A binder for this site on RPABC1, a subunit shared by DNA-directed RNA polymerases I, II and III in flowering plants (Mesangiospermae), faced a mixed chemical problem. It had to satisfy the backbone of an exposed β-strand edge while accommodating the hydrophobic and charged side chains on either side.

Target sequence: MASDGDNKRLFRVRRTVLQMLGDRGYSVKDEEIKMKLGNATNGIFVLQKALTGPARTEVAQSKKYHLEVFQEGELLVNITEHHLVPKHELLSDEEKKELLQKYTAHETQLPRIQLTDPVARYYGMKRGQVVKITRQSEVAGEYVTYRYVM

The starting 71-residue minibinder paired its strand with target residues Asn42 to Val46 and laid two helices alongside.

Starting sequence: MDKFFVFFSENGIGGLFAEFAKITKENKELFKFLFKIVKKQLNDDDFTEDDFIELLELAKKDPKKFDELFQ

Here is the predicted structure of the unmutated complex.
Amino acid sequence: MASDGDNKRLFRVRRTVLQMLGDRGYSVKDEEIKMKLGNATNGIFVLQKALTGPARTEVAQSKKYHLEVFQEGELLVNITEHHLVPKHELLSDEEKKELLQKYTAHETQLPRIQLTDPVARYYGMKRGQVVKITRQSEVAGEYVTYRYVM
Amino acid sequence: MDKFFVFFSENGIGGLFAEFAKITKENKELFKFLFKIVKKQLNDDDFTEDDFIELLELAKKDPKKFDELFQ
């Protein structure tokens, strides 16, 4: 029998998932985040237990399906709402090109963010993207940096 | 824009398989993808698609009994 703590945990996880999908630009209602299929090839599993190494490899090897896997514990809080986590905004391909041209820079000259970074995972970042990071500083005011996703 | 599917293992593995049963009967390619993941998760080289189908039907019919088998 589920306890009150278990129900609160599931509610928090569910809320984080809705926020995450909304922040990625999906218009998702609560009843739609259950398993709904059409011709979808993108999915998110939220699991109590971690996949084994071989199972994770099988997920990674799929050419047709892009499956992201989170453990419930990772989603108890929305990490992007933490005061130490600055605002992250993925650039479009066009915005990325304009940025690199403006600063006469090659993408390899940007500092990096790993695909395994919790914020990269939250936004579903893909290799080759550039993320804009905006910080607030008492000394400098608004401070903007860019990172290359790898 | 592509649709996402999202699900939780709220009721352990039995609940996960019950959700799989609702979805995979109509999409053979997704069925095979999920089968391969489950086979690797179980670490059972002798696990077959027919075994997976039987588990899906059990999970659909009686999720609590399914969970008892995977204690």

All structures and changes in binding described here were computed, not measured. Each candidate added binder mutations to the baseline, the best design up to that point.

## Candidate 1

K3D, F7A and E19Q were introduced together. Binder Phe7 had touched target Met35 and Phe45, while Lys3 was marginal and Glu19 had no stable partner. Predicted affinity rose, and all three mutations were carried forward. Ala7 kept the strand pairing and the Phe45 contact, suggesting that a ring was unnecessary there.

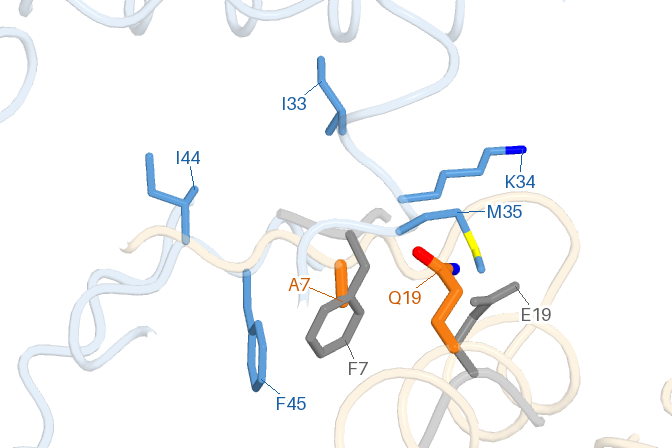
F7A and E19Q, with old side chains gray, new ones orange and target residues, including Met35 and Phe45, blue. Throughout, dashed lines are the polar contacts of just the one model drawn; the text follows the consensus of the predictions, so the two can differ.

## Candidate 2

S9A, accompanied by the peripheral D2N and Q19D, replaced a serine that touched target Leu47 and hydrogen-bonded to the Gln48 backbone. The candidate underperformed in silico. Binder Ala9 kept only its backbone pairing, so the missing hydroxyl may have mattered.

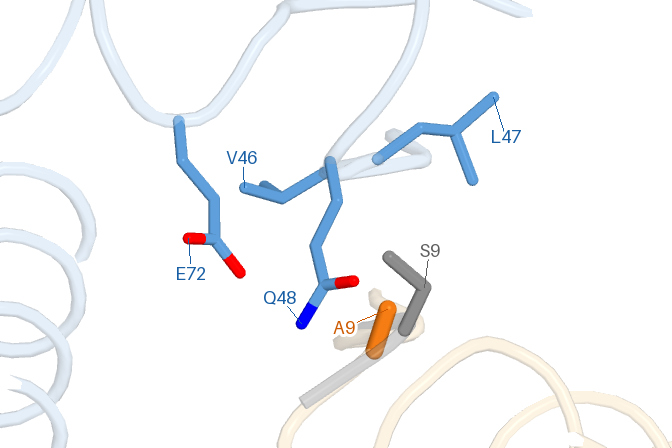
S9A beside target Val46, Leu47 and Gln48.

## Candidate 3

F4Y, F20M, K22E and Q41E came next. Binder Phe4 had rested against target Leu21 and Tyr26, Phe20 against Phe45 and Gln41 against Thr52, while Lys22 grazed Leu37. This set came out ahead in the prediction and became the baseline. Tyr4 kept the ring's contacts and added a hydrogen bond to target Arg24, a plausible but unisolated source of the gain. Binder Met20 and Glu41 preserved their predecessors' contacts.

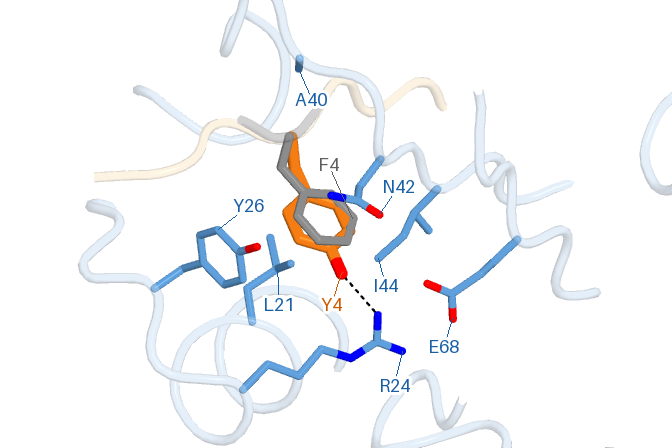
F4Y among target Leu21, Arg24 and Tyr26.

## Candidate 4

F8L, I23L, F33W and E41W altered side chains lying, respectively, on the target's Val13–Val17 helical stretch, Leu37, Tyr65 and Thr52. Predicted affinity fell. Binder Leu8 reached only target Val46, and Trp41 exchanged the Thr52 hydrogen bonds for one to the Ala50 backbone. Either loss could have outweighed the new contacts.

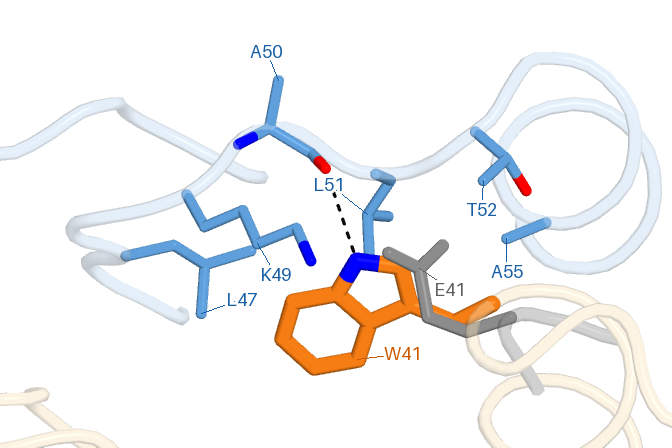
E41W near target Ala50, Leu51 and Thr52.

## Candidate 5

A7M, E22R, F33V and K36I were combined. Binder Ala7 had touched target Phe45, Glu22 had grazed Met35, Phe33 had covered Ser62, Tyr65 and Leu67, and Lys36 had met Glu58. The design came out behind in the prediction. Met7 found no additional partner and Val33 retained only Tyr65, probably leaving that patch underfilled.

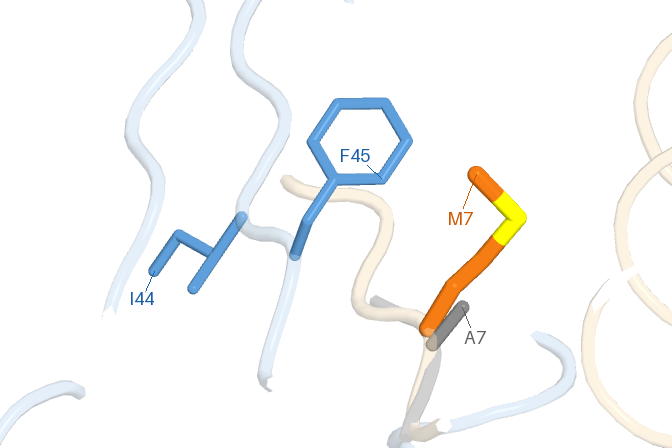
A7M beside target Ile44 and Phe45.

## Candidate 6

V6F and F8I changed strand residues facing target Ile33 and Val17, respectively, while E41T shortened the partner of target Thr52. In silico, the combination underperformed. Binder Phe6 reached Val17, but Ile8 lost that helix and Thr41 made no hydrogen bonds to the target. Relocating the ring apparently did not compensate.

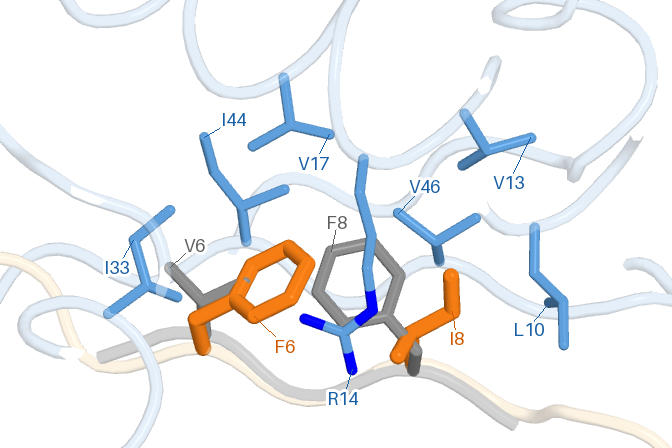
V6F and F8I with target Val17, Ile33 and Val46.

## Candidate 7

Y4F and A7F restored starting residues beside target Arg24 and Phe45, while F33Y and E41L changed those on target Tyr65 and Thr52. Predicted affinity fell sharply. Binder Tyr33 gained a hydrogen bond to the target's Val59 backbone, but those to Arg24 and Thr52 vanished, a likely cost of removing their polar partners.

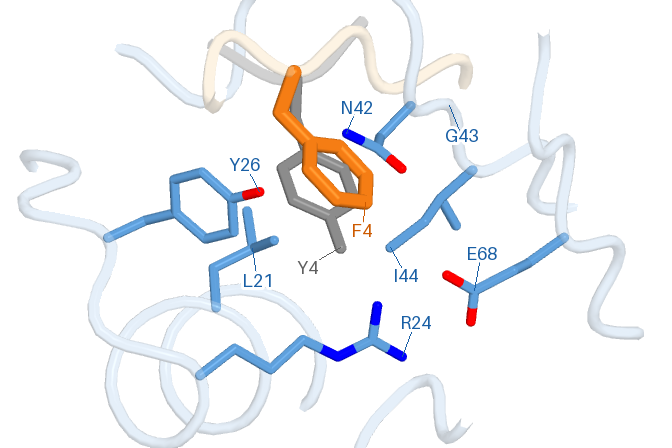
Y4F near target Leu21, Arg24 and Tyr26.

## Candidate 8

D3L replaced an aspartate salt-bridged to target Lys36, L16V and L34Y changed leucines on target Phe45, and K36R altered the neighbor of target Glu58. The prediction put this candidate far behind. Binder Arg36 formed a salt bridge and Tyr34 reached target Leu67, but binder Phe5 lost Tyr65 and Leu67. The bulkier tyrosine may have displaced it.

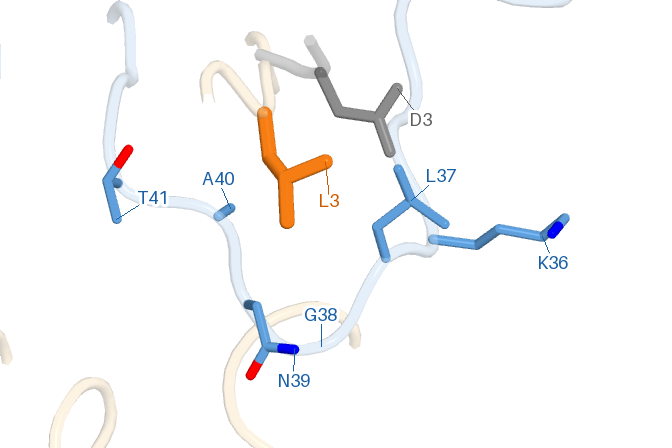
D3L along the target loop from Lys36 to Thr41.

## Candidate 9

D2K, A7Y and F8L changed residues touching target Tyr26, Phe45 and Val13, respectively, and I13K changed one with no stable target contact. The result underperformed in silico. Binder Tyr7 added target Leu47, but Lys2 disengaged and Leu8 lost Val13, suggesting a poorer fit despite the added ring.

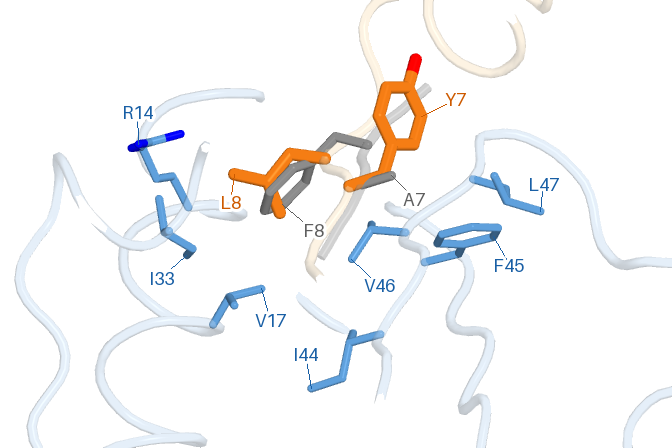
F8L and A7Y with target Val17, Phe45 and Leu47.

## Candidate 10

D3N neutralized the partner of target Lys36, while L30M and F33I changed residues on target Tyr65. Predicted affinity declined. Binder Asn3 gained backbone hydrogen bonds, but Met30 lacked the one to Tyr65, and Ile33 missed target Ser62 and Leu67. A branched aliphatic side chain seemed a poor substitute for the ring.

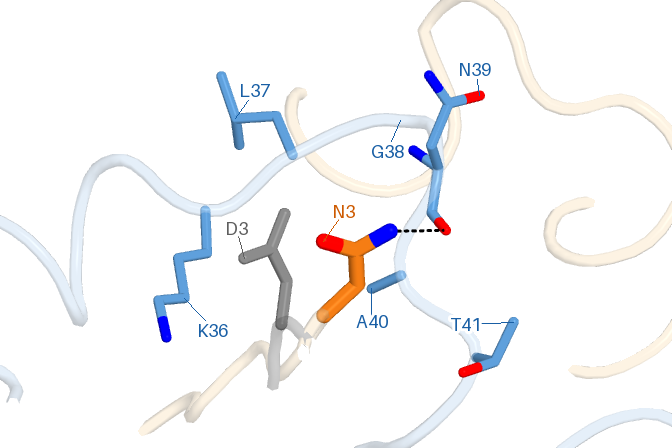
D3N beside target Lys36, Ala40 and Thr41.

## Candidate 11

D3E, N11G and K36R affected the salt bridge to target Lys36, a loop residue grazing target Leu10, and the contact with target Glu58. Predicted affinity was essentially unchanged, and the baseline stayed. Binder Glu3 lost its salt bridge as Arg36 gained one with Glu58. The effects may have cancelled, or both may have been small.

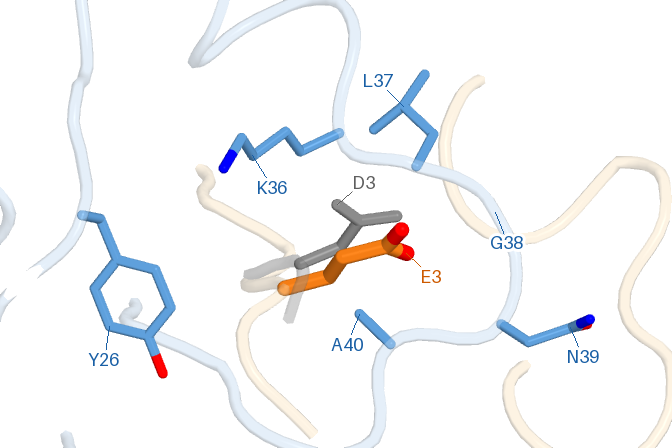
D3E near target Tyr26, Lys36 and Ala40.

## Candidate 12

N11D changed that same loop residue, K40R a lysine on target Pro54, Ala55 and Glu58, and E41I the glutamate bonded to target Thr52. The candidate underperformed by a wide margin in silico. Binder Asp11 and Arg40 formed salt bridges with target Lys34 and Glu58, but Ile41 kept only Leu51. The new charge pairs apparently could not replace the Thr52 hydrogen bonds.

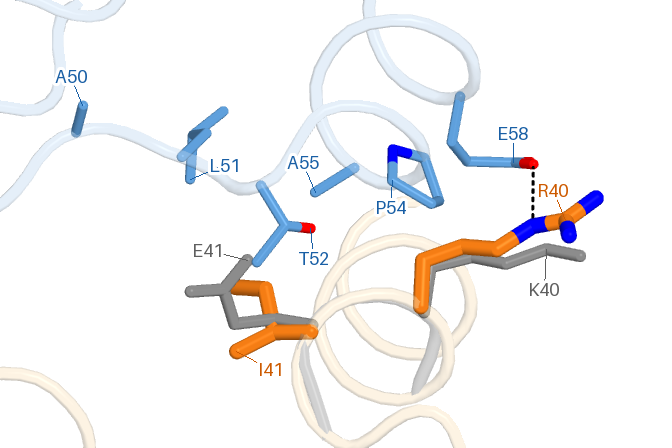
K40R and E41I with target Leu51, Thr52 and Glu58.

## Candidate 13

D3T, F8L, L16R and K40N replaced residues whose target partners included Lys36, Val17, Phe45 and Glu58, respectively. Predicted affinity dropped steeply. Binder Leu8 lost target Val13 and Val17, and Arg16 lost Phe45. Reduced hydrophobic coverage on both faces of the strand was a likely cause.

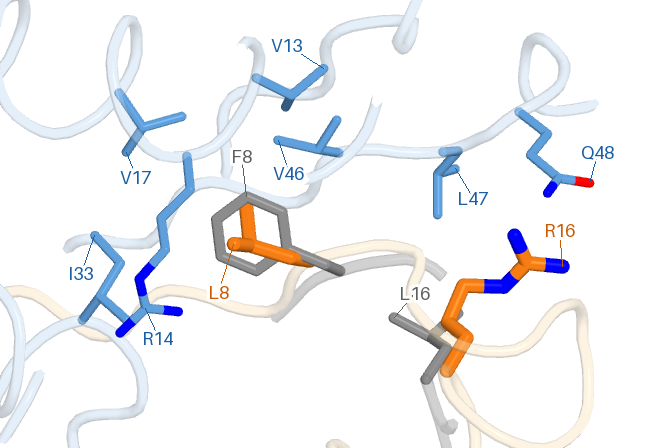
F8L and L16R near target Val13, Val17 and Leu47.

## Candidate 14

A7G and L34Y changed two residues on target Phe45, and E22P a helical residue grazing target Met35 and Leu37. This design came out far behind in the prediction. Binder Tyr34 still touched Phe45, but Gly7 did not. Glycine in a strand and proline in a helix may also have destabilized the fold.

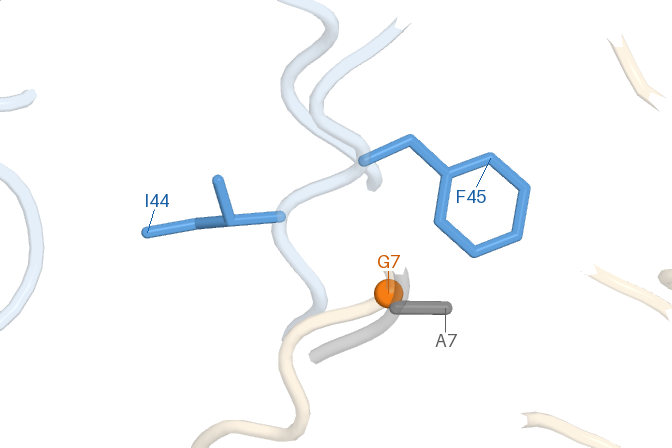
A7G beside target Ile44 and Phe45.

## Candidate 15

F8Y added a hydroxyl to the ring on target Val13 and Val17. With it came the peripheral E22D, plus E29Q and K40M opposite target Lys64 and Glu58. Predicted affinity fell. Binder Tyr8 lost Val13, and Gln29 made a hydrogen bond in place of the Lys64 salt bridge; either could have contributed.

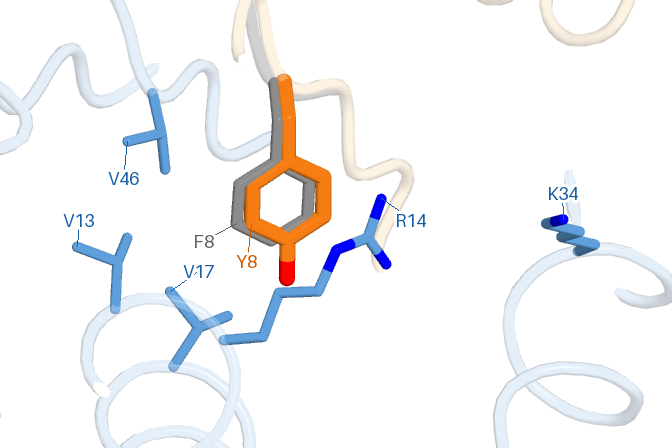
F8Y among target Val13, Arg14 and Val17.

## Candidate 16

Y4L, Q19L, K36M and I37F were made together. Binder Tyr4 had engaged target Leu21 and Arg24, Gln19 had no stable partner, and Lys36 and Ile37 had flanked target Glu58. In silico, the candidate underperformed badly. Phe37 reached target Phe45 and Leu51, but Leu4 lost both Leu21 and Arg24, presumably being too short.

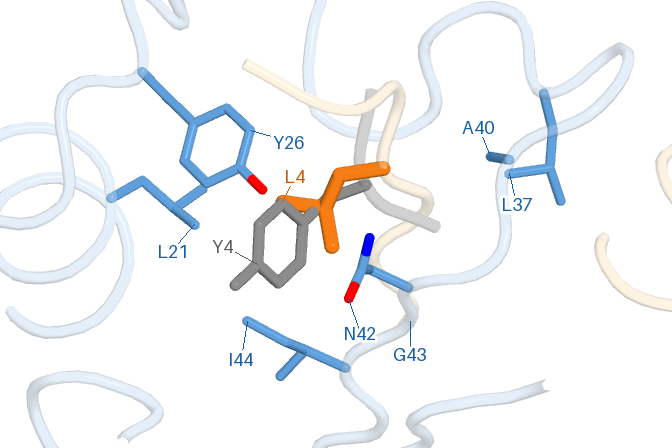
Y4L near target Leu21, Tyr26 and Ile44.

## Candidate 17

F5L removed a ring contacting target Phe45, Tyr65 and Leu67, while V6L and E10I changed residues on target Ile33 and Leu10. The design came out behind in the prediction. Binder Leu6 gained contacts, but Leu5, although still backbone-paired, lost that hydrophobic cluster, probably the larger effect.

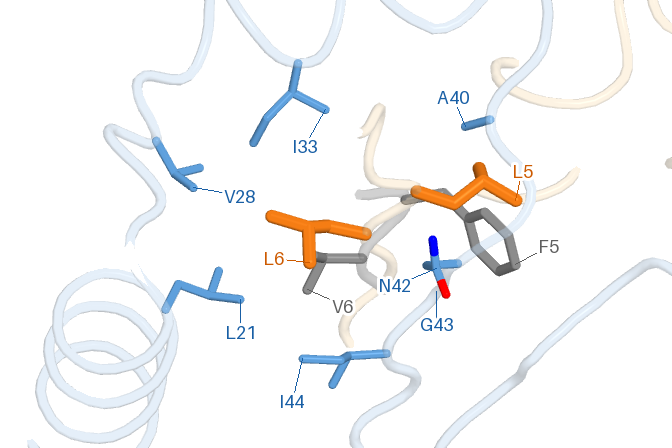
F5L and V6L with target Leu21, Ile33 and Ala40.

## Candidate 18

D3L, V6A and L34I altered the partners of target Lys36, Ile33 and Phe45. Predicted affinity decreased. Binder Leu3 lost the salt bridge, Ile34 only skimmed Phe45, and binder Leu16 and Ile23 also withdrew from that ring. The change in branching may have disturbed packing between the helices.

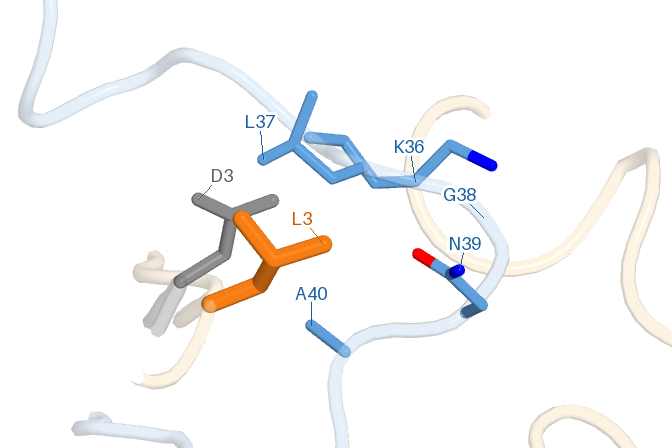
D3L beside target Lys36, Leu37 and Ala40.

## Candidate 19

Y4V, F5L, V6I and A7Y rewrote a segment touching target Arg24, Tyr65, Ile33 and Phase45, in that order. The candidate underperformed in silico. Strand pairing survived, but binder Val4 lost target Leu21 and Arg24, and Leu5 lost the cluster around Phe45. Larger side chains at positions 6 and 7 apparently did not compensate.

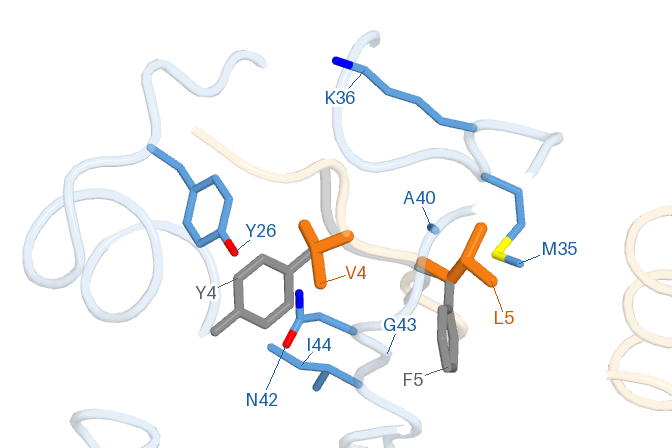
F5L and Y4V near target Tyr26, Lys36 and Ile44.

## The final design

Candidate 3 was the best overall, with predicted affinity far above that of the start. It carried K3D, F4Y, F7A, E19Q, F20M, K22E and Q41E.

Final sequence: MDDYFVAFSENGIGGLFAQMAEITKENKELFKFLFKIVKKELNDDDFTEDDFIELLELAKKDPKKFDELFQ

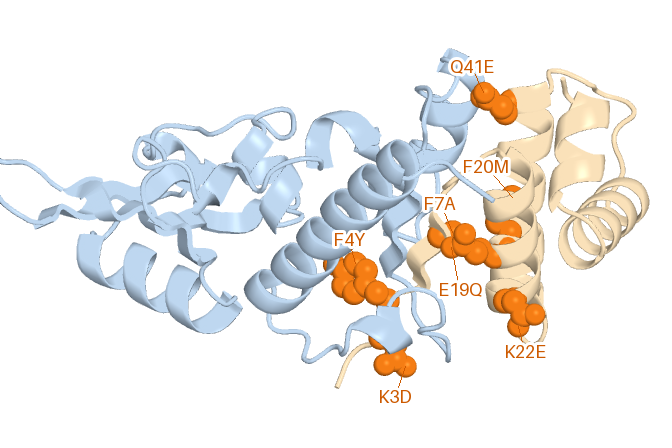
The final complex, with the target pale blue, the binder pale orange and side chains differing from the start as orange spheres.

## What the predictions favored

Because mutations always came in groups, preferences at single positions remained inferences. The predictions favored a binder strand paired through residues 5, 7 and 9 with target Asn42, Ile44 and Val46. Aromatic binder residues covered the surrounding surface: Tyr4 reached target Leu21 and Arg24, Phe8 lay on target Val13 and Val17, and Phe5 and Phe33 shared target Tyr65 and Leu67. Around target Phe45, the preferred arrangement was a small Ala7 with the binder's hydrophobic Leu16, Met20, Ile23 and Leu34. Polar side chains suited two further positions, with Ser9 bonding to the target's Gln48 backbone and glutamate or glutamine at 41 bonding to target Thr52.

The predictions argued against aliphatic replacements for those rings, glycine or bulky residues at 7, hydrophobic or short residues at 41, and tyrosine or isoleucine at 34. Additional salt bridges did not rescue candidates that had given up central packing or the hydrogen bonds to target Thr52.